# A nanobody against an ArnR1-like winged helix domain

The target, an ArnR1-like winged helix-turn-helix domain-containing protein from Candidatus Bathyarchaeota: MSFNRKRDRIQIIADILRTCRSPQTQTYIRRQTCISYAVLQTCIVQLLLRQWLEETEADCGQKKLAITPKGTVFLEKSLELQKLAGIKSTRDPKLLSDLRR

The starting nanobody: QVQLVESGGGLVQAGGSLRLSCAASGRGINILAAGWFRQAPGKEREFVAVVLWNNGDTDYAHSVKGRFTISRDNAKNTVYLQMNSLKPEDTAVYYCAVLIKRRGRGSKTYWGQGTQVTVSS

This is the structural model for those sequences.
């Protein structure tokens, strides 16, 4: 359903990476994560530089993005922190993650 | 096609400062982002900082936040890393990385050859 609260950058990154566990177009990622085009572009660029995402072969002239092994490590640690903190799969693991470090 | 020239590394005492530069050269370069990574002996290469070319937004590794500043000069296709309050733990080879838009919707990351930064106590 729609997201009612503002996500921090870490949560947005985790949502993008989770969506990209299989190769996805930017349009699909935007729909699934419910973020603006501008936010998505900024995040994608950072994730490509960090090697957490990679570009794959295009379908119908559009490139797809997929999580890398390095991105998977980050995503799994983020999900593990949510579980240890007792947080349901909500849109606010950033605050608890920062406080639990 | 795209060449990266890094400079500014060296030996400095703890508490000191260094400024790294990385200039991208080539015809018709369209930079989307640039960043710095580092690799200490025996460790994996790690992220240090990134700057987005279109709006100047930045992000930093926790270990360097508040001490390092990434910036860019759009006209010179150059990214900088100002490193202040250096610690021995900052000793590493520093690599610039530049994300360049290719024809169509794709992009490619180019890496510099690295520059040594050594911080003595």
């Amino acid at each position: 359903m729609s997201f009612n609260r503002k996500r921090d950058r870490i949560q947005i990154i985790a949502d993008i990476l989770r969506t990209c566990r299989s190769p996805q177009t930017q349009t699909y990622i935007r729909r699934q994560t419910c973020i603006s085009y501008a936010v998505l572009q900024t995040c994608i660029v950072q994730l490509l530089l960090r090697q957490w995402l990679e570009e794959t072969e295009a379908d119908c002239g559009q490139k797809k993005l997929a999580i890398t092994p390095k991105g998977t490590v980050f995503l799994e640690k983020s999900l593990e922190l949510q579980k240890l903190a007792g947080i349901k799969s909500t849109r606010d693991p950033k605050l608890l993650s920062d406080l639990r470090r | 096609q795209v060449q990266l020239v890094e400079s500014g590394g060296g030996l400095v005492q703890a508490g000191g400062s260094l400024r790294l530069s990385c200039a991208a050269s080539g015809r018709g370069i369209n930079i989307l982002a640039a960043g710095w990574f580092r690799q200490a002996p025996g460790k994996e290469r790690e992220f240090v900082a990134v700057v987005l070319w279109n709006n100047g937004d930045t992000d930093y590794a926790h270990s360097v936040k508040g001490r390092f500043t990434i910036s860019r000069d759009n006209a010179k296709n150059t990214v900088y890393l100002q490193m202040n309050s250096l610690k021995p733990e900052d000793t590493a080879v520093y690599y610039c990385a530049v994300l360049i838009k290719r024809r169509g919707r794709g992009s490619k990351t180019y890496w510099g050859q690295g520059t040594q930064v050594t911080v003595s106590s």

The site combined a helical face, including target T42, V45, Q46, L48, L49 and R50, with a neighbouring strand bearing E55. The nanobody met it with all three CDR loops and its framework residues F37 and F47. Numbering runs sequentially along each chain and follows no antibody scheme. Every structure and every effect on binding described here was computed, not measured.

## CDR3 at the helix end and strand

The first variant combined K101R and T109R. Binder K101 had no stable contact, while T109 lay against target L49. The predicted effect was positive, and this became the running best. R109 hydrogen-bonded to the backbone of target L48 and touched L49 and Q51, while R101 found no steady partner. The new bond may have helped, but the swaps were not tested separately.

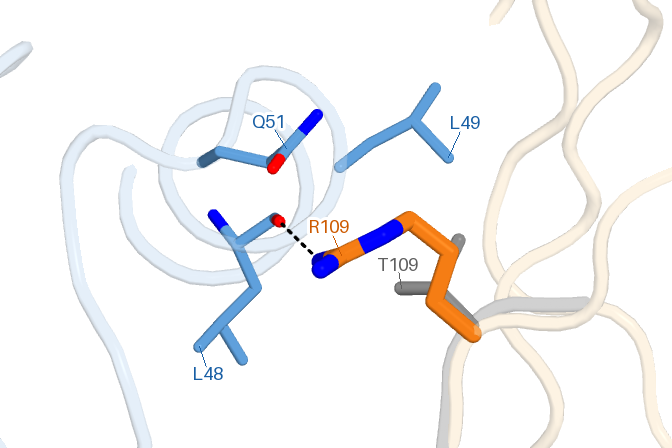
T109R beside target L48, L49 and Q51, with the old side chain gray, the new one orange and target residues blue. The close-ups each come from a single predicted structure, whose polar contacts are dashed; the discussion ignores those that don't recur across predictions.

S107T added a methyl group to a serine that hydrogen-bonded to target E55 through both backbone and side chain. The swap was predicted to be harmful. Threonine kept those bonds, so the contacts did not explain the loss.

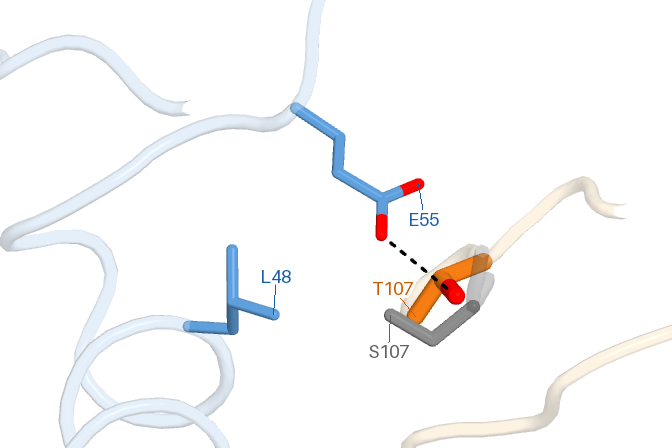
S107T with target L48 and E55.

## CDR1 and CDR2 over the helical face

L52V shortened a CDR2 residue resting on target T42 and Q46. A large predicted gain made this the running best. Valine sat against target V45 and Q46. Binder A33 also touched V45, N55 hydrogen-bonded to target T42, and D57 formed a salt bridge with target R9. The smaller side chain probably let the loop settle closer to the helix.

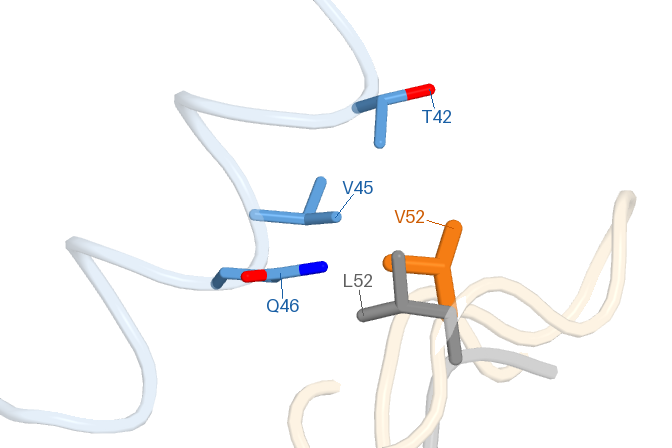
L52V with target T42, V45 and Q46.

L32Y put an aromatic ring where CDR1 leucine leaned on target V45. By the model, this variant was less likely to bind. Tyrosine still touched V45, but binder N55 and D57 lost contacts with target T42, suggesting that its bulk displaced CDR2.

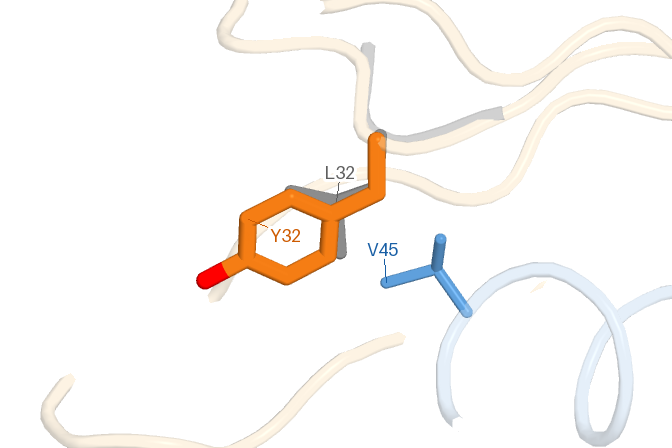
L32Y next to target V45.

L32V, A34Y and V52E came together. Binder L32 had touched target V45, A34 had grazed L49, and V52 had met V45 and Q46. The predicted effect was strongly negative, and the model could not place the binder reliably. Burying a glutamate against the helix could be costly, though the other swaps may have contributed.

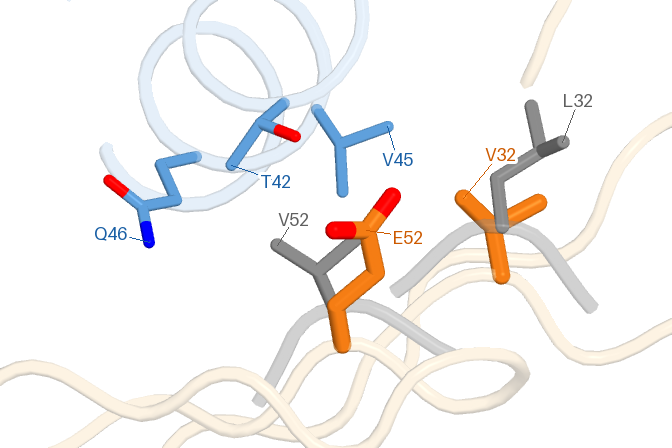
V52E and L32V with target T42, V45 and Q46.

N54S altered a CDR2 residue with no lasting target contact. It was predicted to be neutral and was not kept. Serine likewise found no partner.

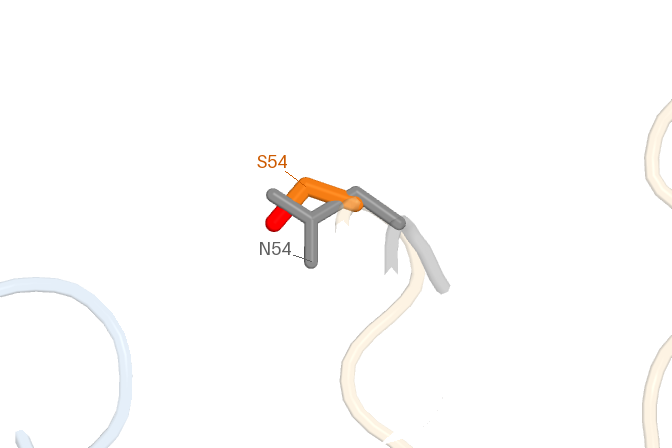
N54S, with no target residue near enough to draw.

## The CDR3 edge and the CDR1 periphery

R105E, G106V and R109S were applied together. Binder R105 and G106 had only brushed target E55 and K63, while R109 bonded to the L48 backbone and touched L49 and Q51. The combination was predicted to be beneficial and became the running best. V106 lay against target E55 and T56, S109 hydrogen-bonded to the L49 backbone and to Q51, and E105 just skimmed K63. Framework R45 gained a backbone hydrogen bond with target R50. Added strand packing and a compact polar residue at the helix end plausibly helped, although no swap could be credited alone.

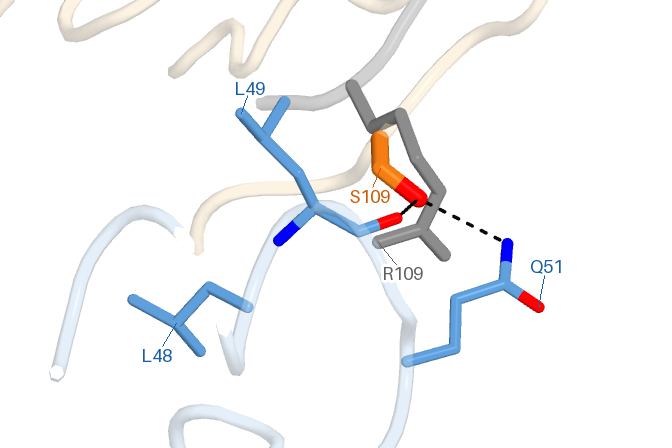
R109S with target L48, L49 and Q51.

N30T changed a CDR1 residue that had no regular partner. The predicted effect was negligible, and the running best stood. Threonine also stayed clear of the target.

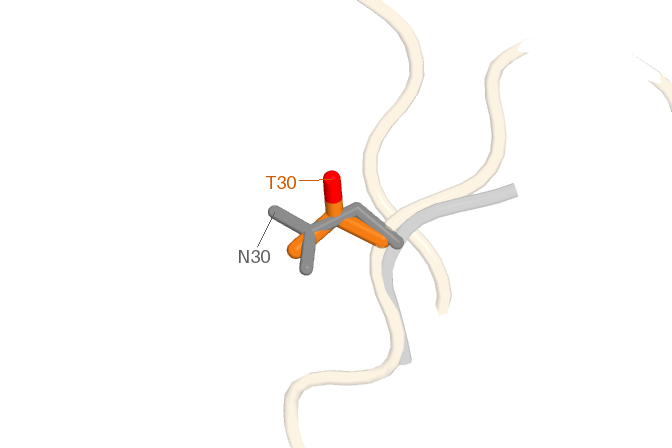
N30T, with no target residue close enough to show.

## Around target L49

R101H was paired with S109V. In the running best, binder R101 formed a salt bridge with target E55 and lay against the like-charged K63, while S109 bonded to L49 and Q51. The result was a predicted loss. Histidine made no steady contact, and valine merely touched L49. Shorter and mostly uncharged, histidine was a poor substitute for arginine, and valine lacked serine's hydroxyl. Either could have accounted for the loss.

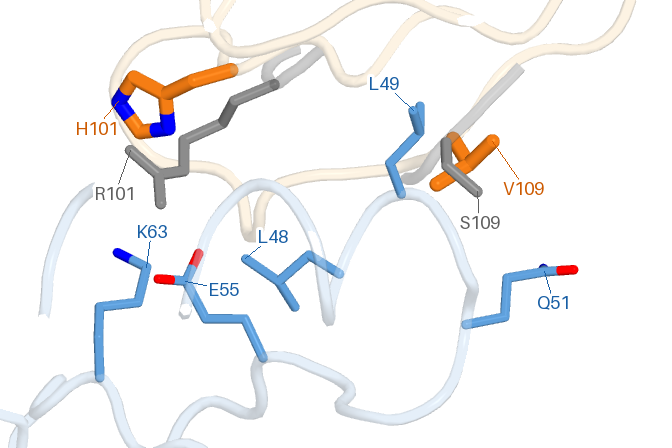
S109V and R101H with target L48, L49, Q51, E55 and K63.

G35D and S109K introduced charges at a glycine that scarcely reached target L49 and at the serine bonded to L49 and Q51. The pair was predicted to be highly deleterious. D35 pressed on L49 and K109 kept the bond to its backbone, but the binder shifted and its F37 left target L49 and R50. A carboxylate against leucine was the likelier culprit, since the similarly long, positive arginine had been accommodated at 109.

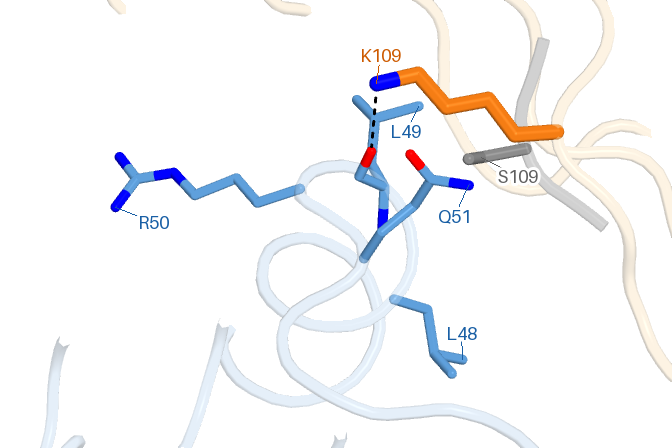
S109K with target L48, L49, R50 and Q51.

V50I, V98L and L99F enlarged three hydrophobic residues. Binder V50 had touched target V45, V98 had grazed L49, and L99 had covered L48 and L49. This variant was much less likely to bind, by the model. I50 additionally reached target T42, L98 remained marginal, and F99 traded L49 for E55. Binder R45 lost its bond to target R50. Together, the larger residues probably spoiled a close fit.

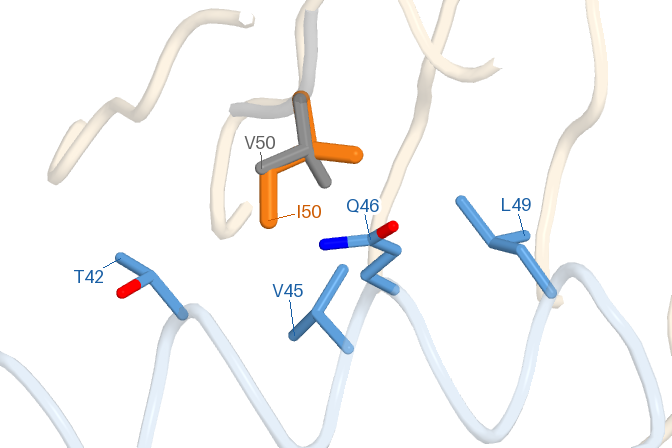
V50I with target T42, V45, Q46 and L49.

L32K, S107A and S109V changed a leucine by then lacking steady contact, the serine bonded to target E55, and the serine bonded to L49 and Q51. The predicted effect was negative. K32 found no partner, A107 kept only its backbone bond, and V109 made no hydrogen bond. Binder W111 also lost its bond to the target L49 backbone. Removing both hydroxyls offered a plausible explanation.

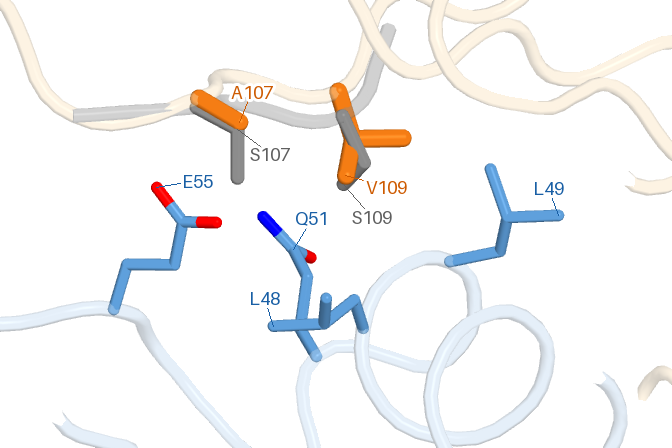
S109V and S107A with target L48, L49, Q51 and E55.

G35S and L99I altered the glycine at the fringe of target L49 and the leucine lying across L48 and L49. A large predicted loss followed. S35 hardly touched L49, and I99 added a contact with target V45, but binder F37 and R45 lost their contacts with target R50. A new side chain at 35 or altered branching at 99 may have nudged the framework away.

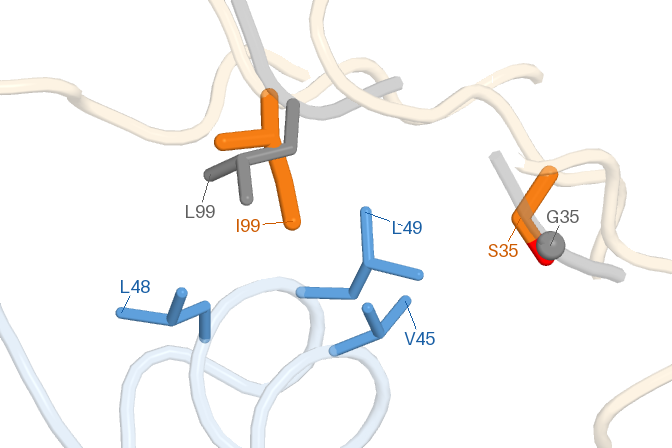
L99I and G35S with target V45, L48 and L49.

A34F and N55T replaced an alanine in glancing contact with target L49 and an asparagine that no longer had a steady partner. They were predicted to be harmless but brought no gain and were not kept. Neither new residue engaged the target more, suggesting that the phenyl ring pointed away from the interface.

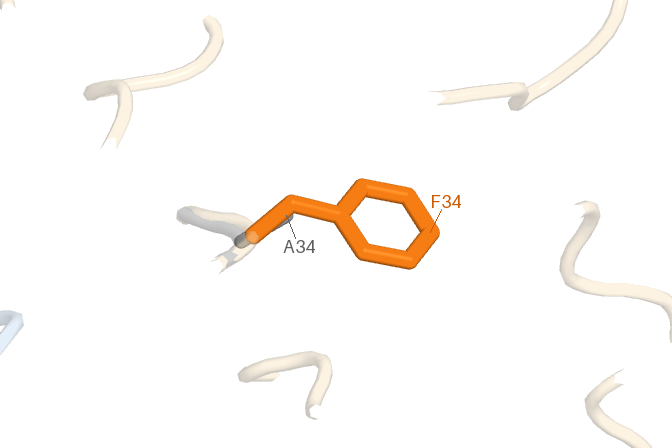
A34F, with the old binder laid onto the new pose and no target residue near enough to draw.

V50Y and R101K changed the valine on target V45 and the arginine paired with target E55. The variant was predicted to be very harmful. Y50 spread over target T42, V45, Q46 and L49 and bonded to the T42 backbone, yet binder A33, R45 and L99 lost contacts. K101 lost the salt bridge while staying near the positive target K63. Crowding and uncompensated repulsion could both have mattered.

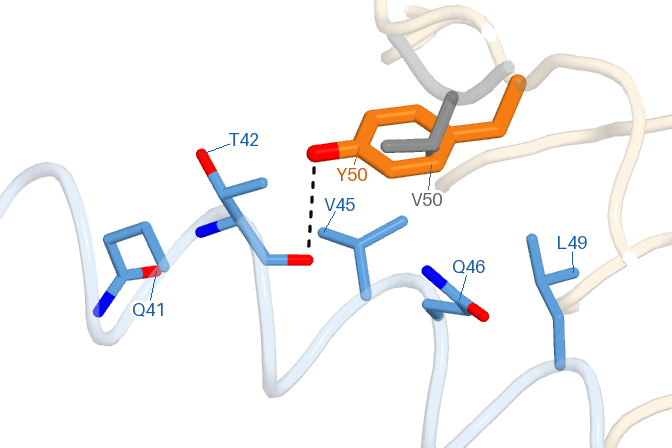
V50Y with target Q41, T42, V45, Q46 and L49.

G35R alone replaced the glycine bordering target L49. The predicted effect was severely negative, with no dependable placement of the binder. Together with the aspartate and serine variants, this suggested little room for a side chain there.

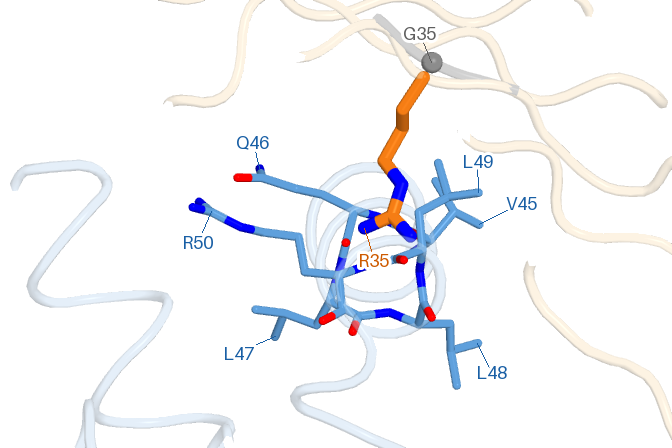
G35R laid onto the earlier design's pose, with target residues V45 through R50.

## CDR3 along the strand

A97V, V106Y and S109Y enlarged the alanine on target L49, the valine on E55 and T56, and the serine bonded to L49 and Q51. They were predicted to be deleterious. V97 stayed on L49, and Y106 reached target K63 and hydrogen-bonded to E57. Y109 moved to target L48, however, and binder F37 and R45 lost contacts with L49 and R50, respectively. The strand contacts apparently did not repay the disturbance at the helix end.

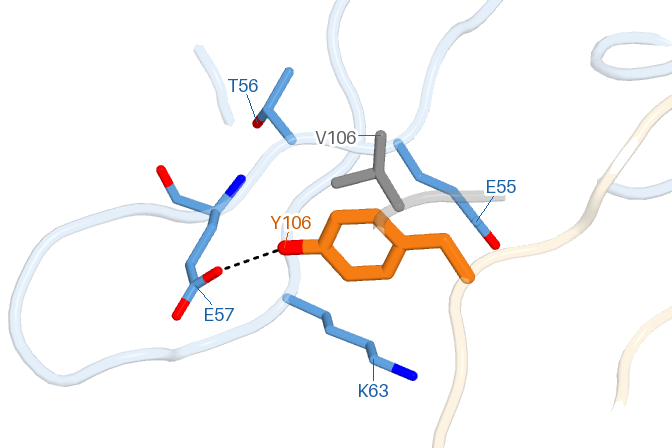
V106Y with target E55, T56, E57 and K63.

D59E, V98F and V106Q were combined. Binder D59 had formed a salt bridge with target R9 and touched T42, V98 had skimmed L49, and V106 had rested on E55 and T56. The variant brought a predicted loss. E59 kept its partners and F98 stayed marginal, while Q106 lost T56. Poorer strand packing was one possible cause.

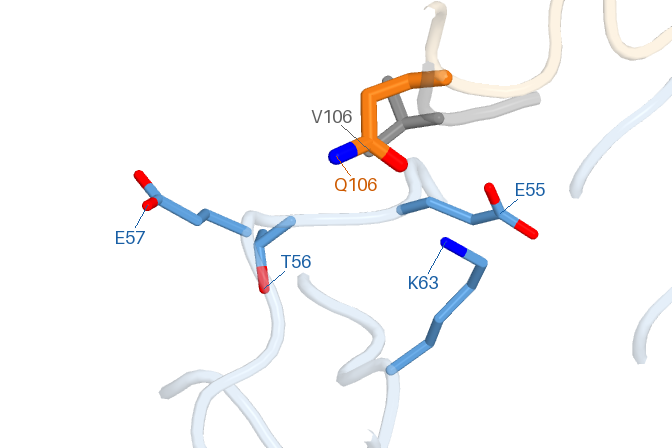
V106Q with target E55, T56, E57 and K63.

## The whole interface

The best design overall carried L52V, K101R, R105E, G106V and T109S relative to the start. It was predicted to be far more likely to bind, and its interface was modelled with confidence.

Its sequence: QVQLVESGGGLVQAGGSLRLSCAASGRGINILAAGWFRQAPGKEREFVAVVVWNNGDTDYAHSVKGRFTISRDNAKNTVYLQMNSLKPEDTAVYYCAVLIRRRGEVSKSYWGQGTQVTVSS

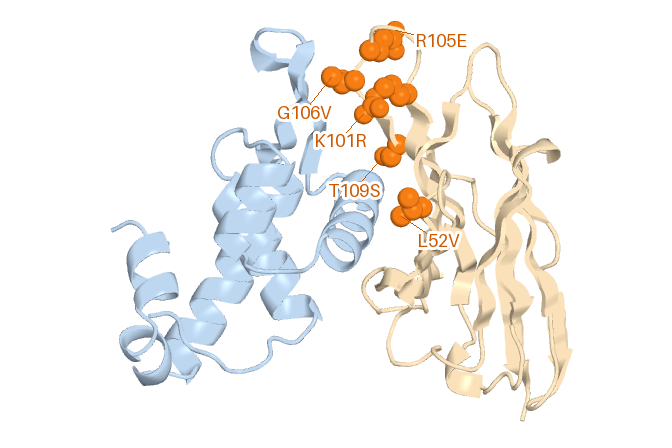
The final complex, with the target pale blue, the binder pale orange and side chains that differ from the start as orange spheres.

The predictions favored a close-fitting hydrophobic surface over target V45, L48 and L49, supplied by binder A33, F37, V50, A97, L99 and W111. They favored glycine at binder position 35 and valine at 52, where shortening leucine gave the clearest single gain even though V52 kept no steady contact in the final model.

Around that core, the favored design offered polar partners: binder R101 and S107 for target E55, S109 for the L49 backbone and Q51, and D59 for R9. Binder V106 covered the strand, and R45 made a backbone bond with target R50.

The predictions argued against side chains at binder position 35, tyrosine at 32 and threonine at 107. Less directly, because those swaps came in groups, they disfavored added bulk at 50, reshaping L99, a charge at 52, and replacing R101 or S109. New local contacts were repeatedly outweighed in variants that loosened the framework's modelled hold on target L49 and R50.